Scientist: How does a nanobody grip a surface where small hydrophobic patches lie among acidic and basic side chains? That is the problem posed by this bacterial dinitrogenase iron-molybdenum cofactor biosynthesis protein.

The target sequence is: MKIAIPVVEDMLAPRFGHCTSFAFFDVDAEKKEVLARQDMPAPPHRPDYFPNWLAECGIRLVIASGMGKRALALLRQKQIAAIVGAEIGVPEHLVGAYLNGQVESGENLCDGCYTVKIKLPAKPQA

The starting nanobody is: DVQLQESGGGLVQAGGSLRLSCAASGSLVSMIVVGWWRQAPGKEREFVARILNGDDIRLADSVKGRFTISIDSAENTLALQMNRLKPEDTAVYYCFAFRRGLYWGQGTQVTVSS

Backbone model:
Amino acid sequence: MKIAIPVVEDMLAPRFGHCTSFAFFDVDAEKKEVLARQDMPAPPHRPDYFPNWLAECGIRLVIASGMGKRALALLRQKQIAAIVGAEIGVPEHLVGAYLNGQVESGENLCDGCYTVKIKLPAKPQA
Amino acid sequence: DVQLQESGGGLVQAGGSLRLSCAASGSLVSMIVVGWWRQAPGKEREFVARILNGDDIRLADSVKGRFTISIDSAENTLALQMNRLKPEDTAVYYCFAFRRGLYWGQGTQVTVSS
Repeated sequence: MKIAIPVVEDMLAPRFGHCTSFAFFDVDAEKKEVLARQDMPAPPHRPDYFPNWLAECGIRLVIASGMGKRALALLRQKQIAAIVGAEIGVPEHLVGAYLNGQVESGENLCDGCYTVKIKLPAKPQA
Repeated sequence: DVQLQESGGGLVQAGGSLRLSCAASGSLVSMIVVGWWRQAPGKEREFVARILNGDDIRLADSVKGRFTISIDSAENTLALQMNRLKPEDTAVYYCFAFRRGLYWGQGTQVTVSS
């Protein structure tokens, strides 16, 4: 499956619609492995176009910090799952934490953002 | 488990050059991401350069045209050639690698005097 992370200067962007690029990660969720990373410039269109474009790219999950209600609704319409409220950090850390079930919901960082809680595994490692 | 060790840092005058090296205990060409981040005193860690999937290079805008990143597969080292150094390049430089986990080196100090 493909995971998208909005990026500014190779860090998770504070807001989904305010990014310069997306990091796309190809993952094997059953093996908990990252297979590849590809960076895609954010399209020149308005940010409310991003969910449609991400669907065309085959994205199944977005990991973001802040995201507005409209973007989240558009992702849901495209059958794209979203994790919001992630801590700002290196995209590889976020993908790795997700694959190992270690993603906690962060606080909502913008009006109308939704937080999705993911239960952390008790103590898993490597 | 991958161990990373940086070398080549030091003091240099503005306009000078340094070459950083990162030795790795695991194969660098097999990593999904290898690269360099830096952290200046009192600032957050910032991206410098990376190689994706062994061949896709990106540099931060602030270092484009001055820095070059490469892998020496025979020596299994990641290099950062830094030219035309500026005082704002002063930082601790960290090597990183990612495949199943994210691995960081201990850092090497680069100090650029004006």

Colleague: It has to cover the nonpolar patches while giving nearby charges suitable partners. Every structure, gain and loss here is a computational estimate, not a measurement. Numbering runs sequentially along each chain, without an antibody scheme.

Scientist: With the starting nanobody as the reference, what does p.Leu102Arg in CDR3 do?

Colleague: It is predicted to be very harmful. Leu102 only grazes the target's Val90, Glu92 and His93, and with arginine no reliable binding arrangement emerges. A nearby glutamate is apparently not enough to make a positive charge welcome.

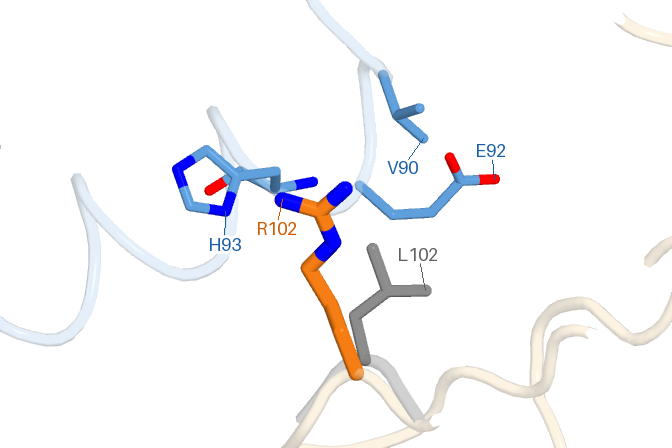
The p.Leu102Arg change overlaid on the reference pose, with the old side chain gray, the new one orange, and target Val90, Glu92 and His93 blue. In every panel, a dashed line is a polar contact in that particular model; the description keeps to bonds found in a majority of the models.

Scientist: What about p.Arg58Asn in CDR2 with p.Arg100Tyr and p.Leu102Lys in CDR3?

Colleague: A large predicted loss. In the reference, Arg58 has no stable partner, Arg100 lies against target Glu33, and Leu102 brushes the surface. The new design cannot be placed with confidence. A positive charge at 102 is again a suspect, but any of the changes could be responsible.

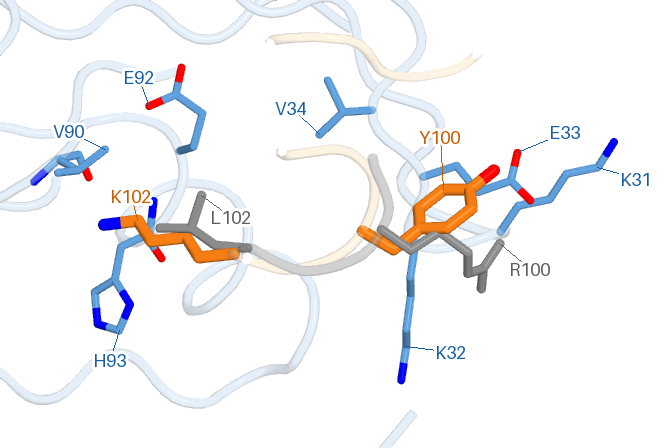
The p.Leu102Lys and p.Arg100Tyr changes overlaid on the reference pose near target Glu33, Val90, Glu92 and His93.

Scientist: And p.Leu52Met in CDR2 with p.Phe98Trp in CDR3?

Colleague: Predicted affinity is much lower. Leu52 rests on target Arg37, and Phe98 on target Val34 and Glu92. Their replacements have no dependable contacts to compare. The larger indole may not fit, though this pair doesn't isolate it.

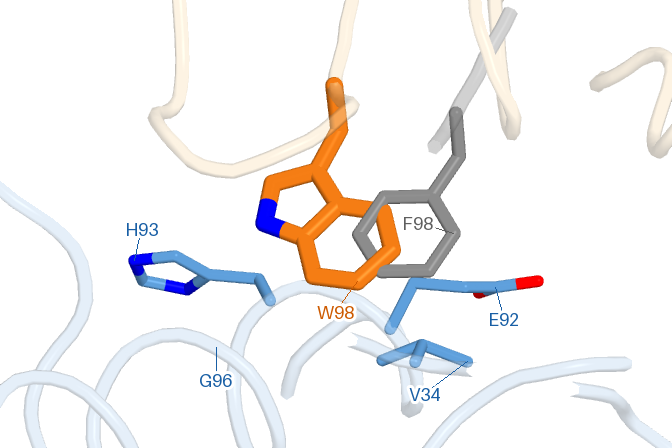
The p.Phe98Trp change with target Val34, Glu92, His93 and Gly96.

Scientist: How does p.Ile32Tyr in CDR1 fare alongside p.Phe98Tyr?

Colleague: The pair is predicted to be strongly deleterious. Ile32 lies along a target strand, from Val34 through Arg37, and Phe98 shares Val34 with it. With both tyrosines the docking is uncertain, perhaps because they crowd that strand.

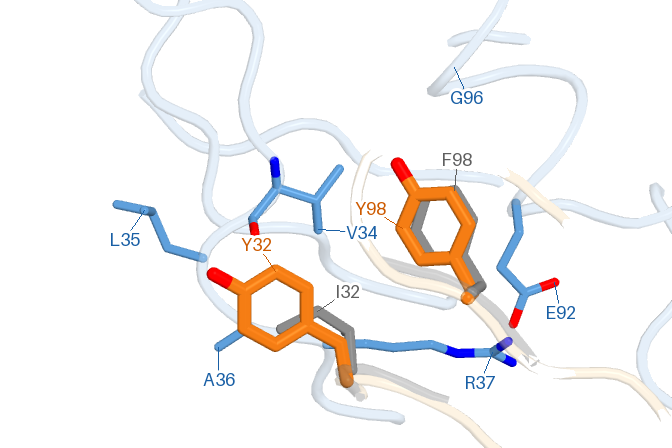
The p.Ile32Tyr and p.Phe98Tyr changes overlaid on the reference pose beside target Val34 through Arg37 and Glu92.

Scientist: What does p.Arg100Gln do alone?

Colleague: It is predicted to boost binding, and this design becomes the reference. Glutamine lies against target Glu33 just as arginine does, so that contact seems not to need a positive charge. Binder Leu52 also gains a contact with target Asp39, although the contacts offer no clear cause for the improvement.

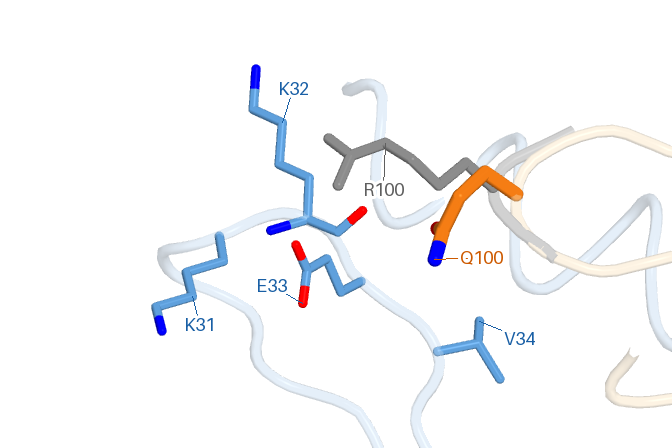
The p.Arg100Gln change with target Lys31, Lys32, Glu33 and Val34.

Scientist: Suppose CDR2 takes p.Arg50Asn, p.Asn53Phe and p.Arg58Lys together.

Colleague: That is predicted to diminish binding sharply. Arg50 forms salt bridges with target Asp10 and Asp39, Asn53 hydrogen-bonds to the backbone of target Arg37, and Arg58 skims Asp39. No convincing complex remains. Neutral asparagine cannot form salt bridges and a phenyl ring cannot replace that hydrogen bond, so either change is a plausible cause.

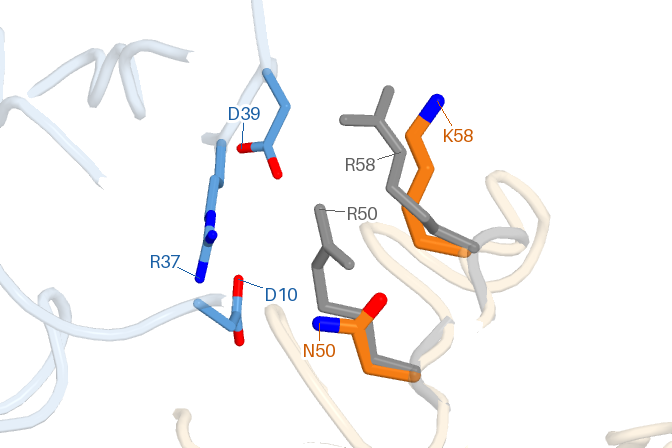
The p.Arg50Asn and p.Arg58Lys changes overlaid on the reference pose near target Asp10, Arg37 and Asp39.

Scientist: What about p.Phe98Tyr by itself?

Colleague: It brings a large predicted loss. Phenylalanine sits against target Val34 and Glu92, while tyrosine leaves the nanobody without a well-defined placement. The only difference is a hydroxyl, which suggests that this spot lacks either room or a hydrogen-bond partner for it.

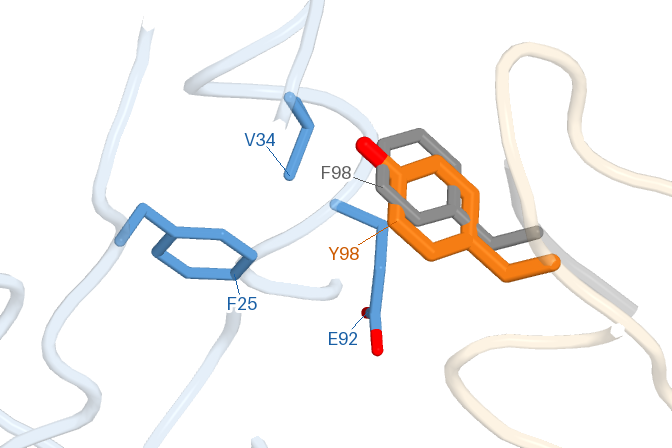
The p.Phe98Tyr change with target Phe25, Val34 and Glu92.

Scientist: And p.Phe98Tyr combined with p.Val33Ala in CDR1?

Colleague: Predicted affinity is far below that of the reference. Binder Val33 and Phe98 both touch target Glu92, and the new contacts are unresolved. If tyrosine needs space, shrinking this neighbor apparently doesn't supply it.

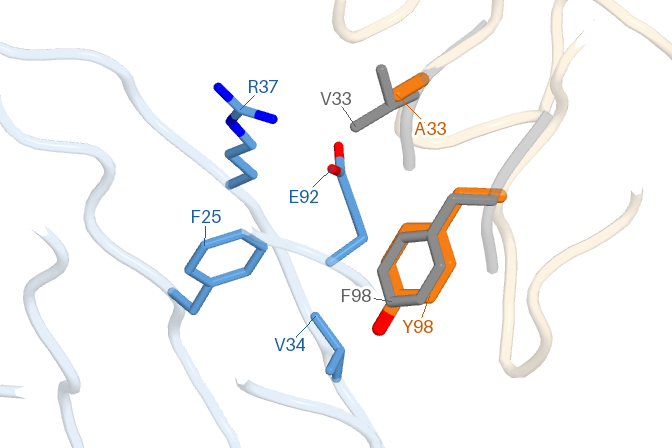
The p.Phe98Tyr and p.Val33Ala changes with target Phe25, Val34, Arg37 and Glu92.

Scientist: How does p.Asn53Glu turn out?

Colleague: It is predicted to be highly deleterious. Asparagine hydrogen-bonds to the backbone of target Arg37, whereas the glutamate design has no trustworthy bound structure. An amide can donate a hydrogen bond and a carboxylate cannot, which may matter more than any attraction to that arginine.

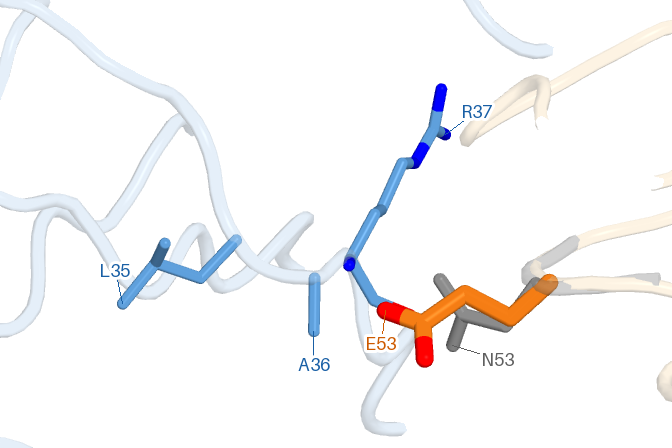
The p.Asn53Glu change overlaid on the reference pose beside target Leu35, Ala36 and Arg37.

Scientist: What happens with p.Val33Thr and p.Arg58Lys?

Colleague: A predicted gain, so both join Gln100 in the reference. Threonine, similar in shape to valine, keeps the contact with target Glu92 and adds a hydrogen bond to it. Lys58 forms a salt bridge with target Asp10, where Arg58 only skims Asp39. Binder Arg50 loses its own bridge to Asp10, and binder Asp61 no longer sits near the like charge of target Glu9. Both changes suit acidic partners, but their contributions can't be separated.

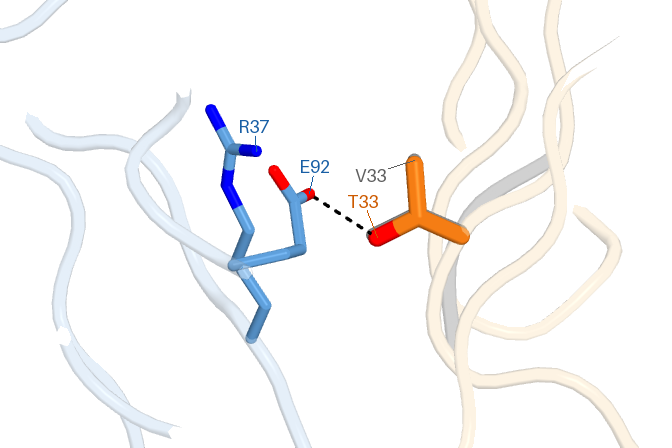
The p.Val33Thr change with target Arg37 and Glu92.

Scientist: And p.Phe98Leu with p.Tyr103His, both in CDR3?

Colleague: They are predicted to be very harmful. Phe98 now contacts target Val34, Glu92 and Val95, while Tyr103 has no lasting partner. The altered nanobody cannot be positioned reliably. Leucine may fill the ring's space poorly, though histidine could also disturb the loop.

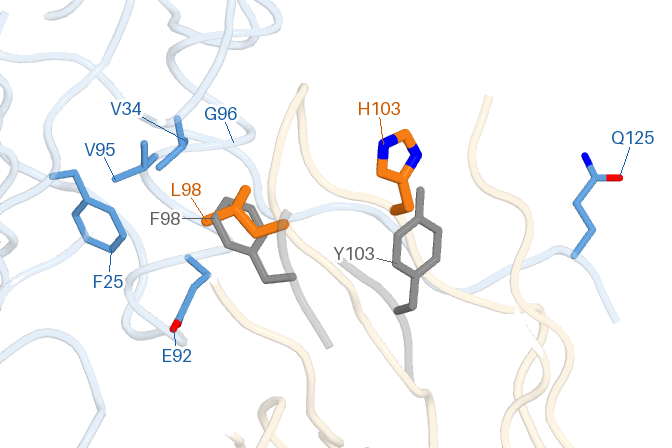
The p.Phe98Leu and p.Tyr103His changes with target Phe25, Val34, Glu92, Val95 and Gln125.

Scientist: What about p.Leu52Met with p.Gln100Arg and p.Gly101Asn in CDR3?

Colleague: This set is predicted to be beneficial, and all three enter the reference. Met52 reaches target Arg37 and Asp39, where leucine in the preceding reference touches only Arg37. Binder position 100 gives up target Glu33 and a hydrogen bond to the Val34 backbone. As arginine, it lies against target Lys32, despite their like charges, and hydrogen-bonds to target Asn100. Binder Asn101 bonds to that same asparagine, where glycine has no steady contact.

Elsewhere, binder Thr33 gains contact with target Arg37, and binder Asn53 with target Ala36. The new hydrogen bonds may anchor CDR3, but no single change can take the credit.

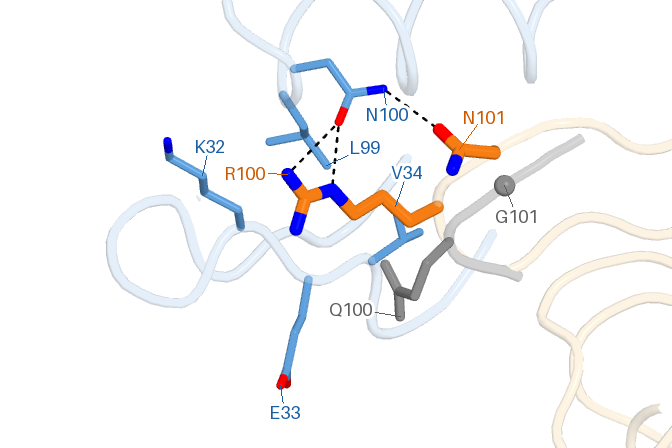
The p.Gln100Arg and p.Gly101Asn changes with target Lys32, Glu33, Val34, Leu99 and Asn100.

Scientist: How do p.Arg50Trp, p.Asn53Ser and p.Asn101Tyr fare?

Colleague: Predicted affinity falls steeply. The changes put at risk Arg50's salt bridges to target Asp39 and, once more, Asp10, along with the hydrogen bonds to the target's Arg37 backbone and Asn100. No credible complex appears, possibly because several polar anchors are replaced at once.

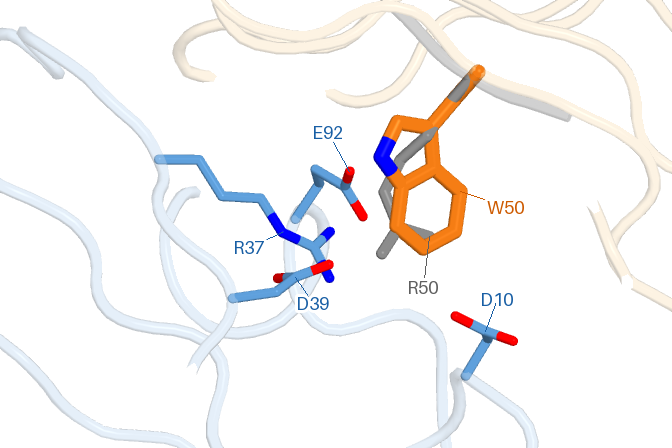
The p.Arg50Trp change overlaid on the reference pose near target Asp10, Arg37, Asp39 and Glu92.

Scientist: Suppose the changes are p.Met52Leu, p.Lys58Arg and p.Asn101Arg.

Colleague: They are predicted to diminish binding greatly. In the reference, Met52 covers target Arg37 and Asp39, Lys58 pairs with target Asp10, and Asn101 bonds to target Asn100. The new arrangement is too uncertain to show which disturbance matters.

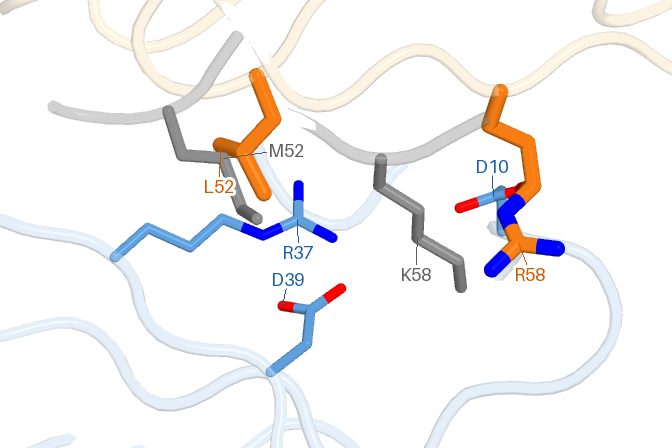
The p.Met52Leu and p.Lys58Arg changes with target Asp10, Arg37 and Asp39.

Scientist: And just p.Met52Leu and p.Lys58Arg, keeping Asn101?

Colleague: Still a large predicted loss. Leu52 keeps target Arg37 but loses Asp39, while Arg58 retains the salt bridge to target Asp10 and also leans against it. Binder Thr33 loses target Arg37, and binder Phe98 loses target Val95. The pair may loosen the fit across the interface, although these modest differences don't fully explain so large a drop.

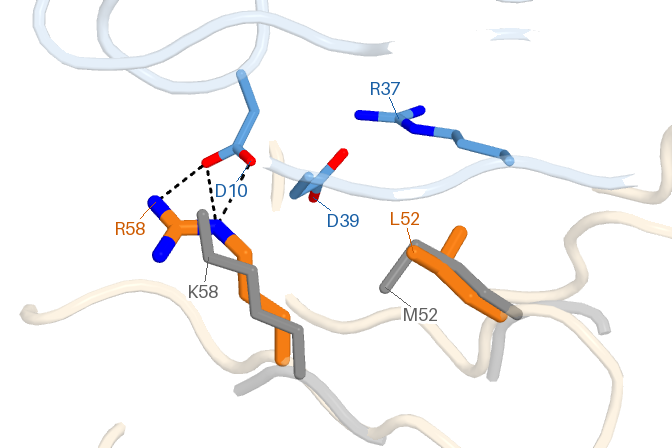
The p.Met52Leu and p.Lys58Arg changes beside target Asp10, Arg37 and Asp39.

Scientist: What do p.Thr33Arg and p.Leu102Trp do?

Colleague: They are predicted to be strongly deleterious. Thr33 fits against target Arg37 and hydrogen-bonds to Glu92, and Leu102 rests on target Val90 and His93. The bulkier pair yields no dependable docking. Crowding is plausible, as is repulsion between the new arginine and target Arg37.

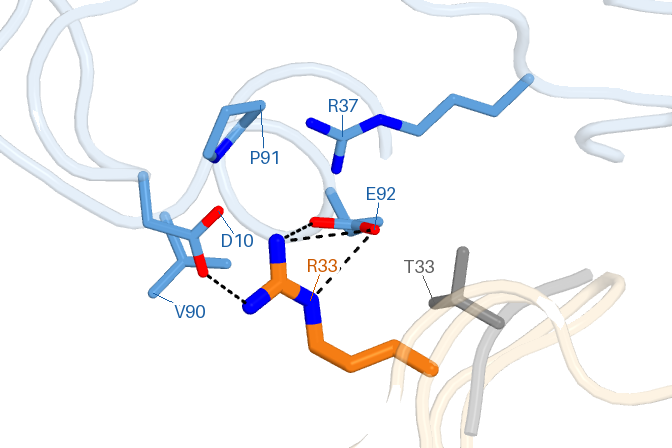
The p.Thr33Arg change with target Asp10, Arg37, Val90, Pro91 and Glu92.

Scientist: Which design comes out best overall?

Colleague: The one carrying p.Val33Thr, p.Leu52Met, p.Arg58Lys and p.Gly101Asn, with position 100 back at its original arginine. It is a large predicted gain over the start, and its interface is modelled with confidence.

Its sequence is: DVQLQESGGGLVQAGGSLRLSCAASGSLVSMITVGWWRQAPGKEREFVARIMNGDDIKLADSVKGRFTISIDSAENTLALQMNRLKPEDTAVYYCFAFRRNLYWGQGTQVTVSS

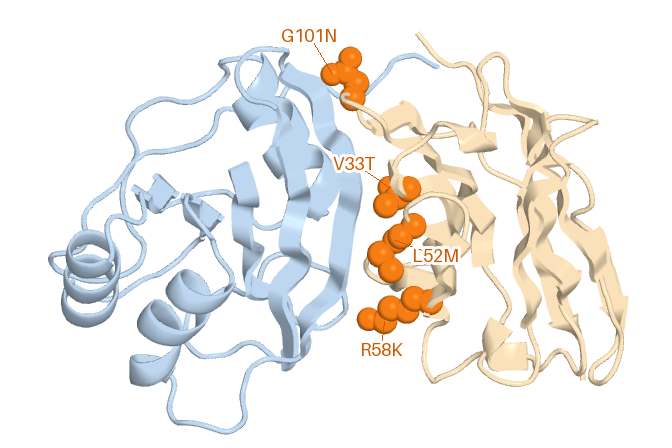
The whole final complex, with the target pale blue, the binder pale orange, and side chains that differ from the start as orange spheres.

Scientist: So what does this target want from a binder?

Colleague: The predictions favor closely fitted nonpolar side chains: Phe98 against target Phe25, Val34, Glu92 and Val95, Ile32 along target Val34 through Ala36, and Leu102 on target Val90 and His93. The framework's Trp37 and Phe47 both touch target Asp10, though no design tests them.

Around these, they favor Arg50 and Lys58 for the target's aspartates, flexible Met52 across target Arg37 and Asp39, and compact hydrogen-bonding groups: Thr33 for target Glu92, Asn53 for the target backbone, and Asn101, alongside Arg100, for target Asn100. Several of these are supported only in combination.

The clearest things to avoid, each predicted to be harmful alone, are tyrosine at binder position 98, glutamate at 53 and arginine at 102. Designs that replace Arg50 or add large aromatic rings at the interface also fare poorly, though always in the company of other changes.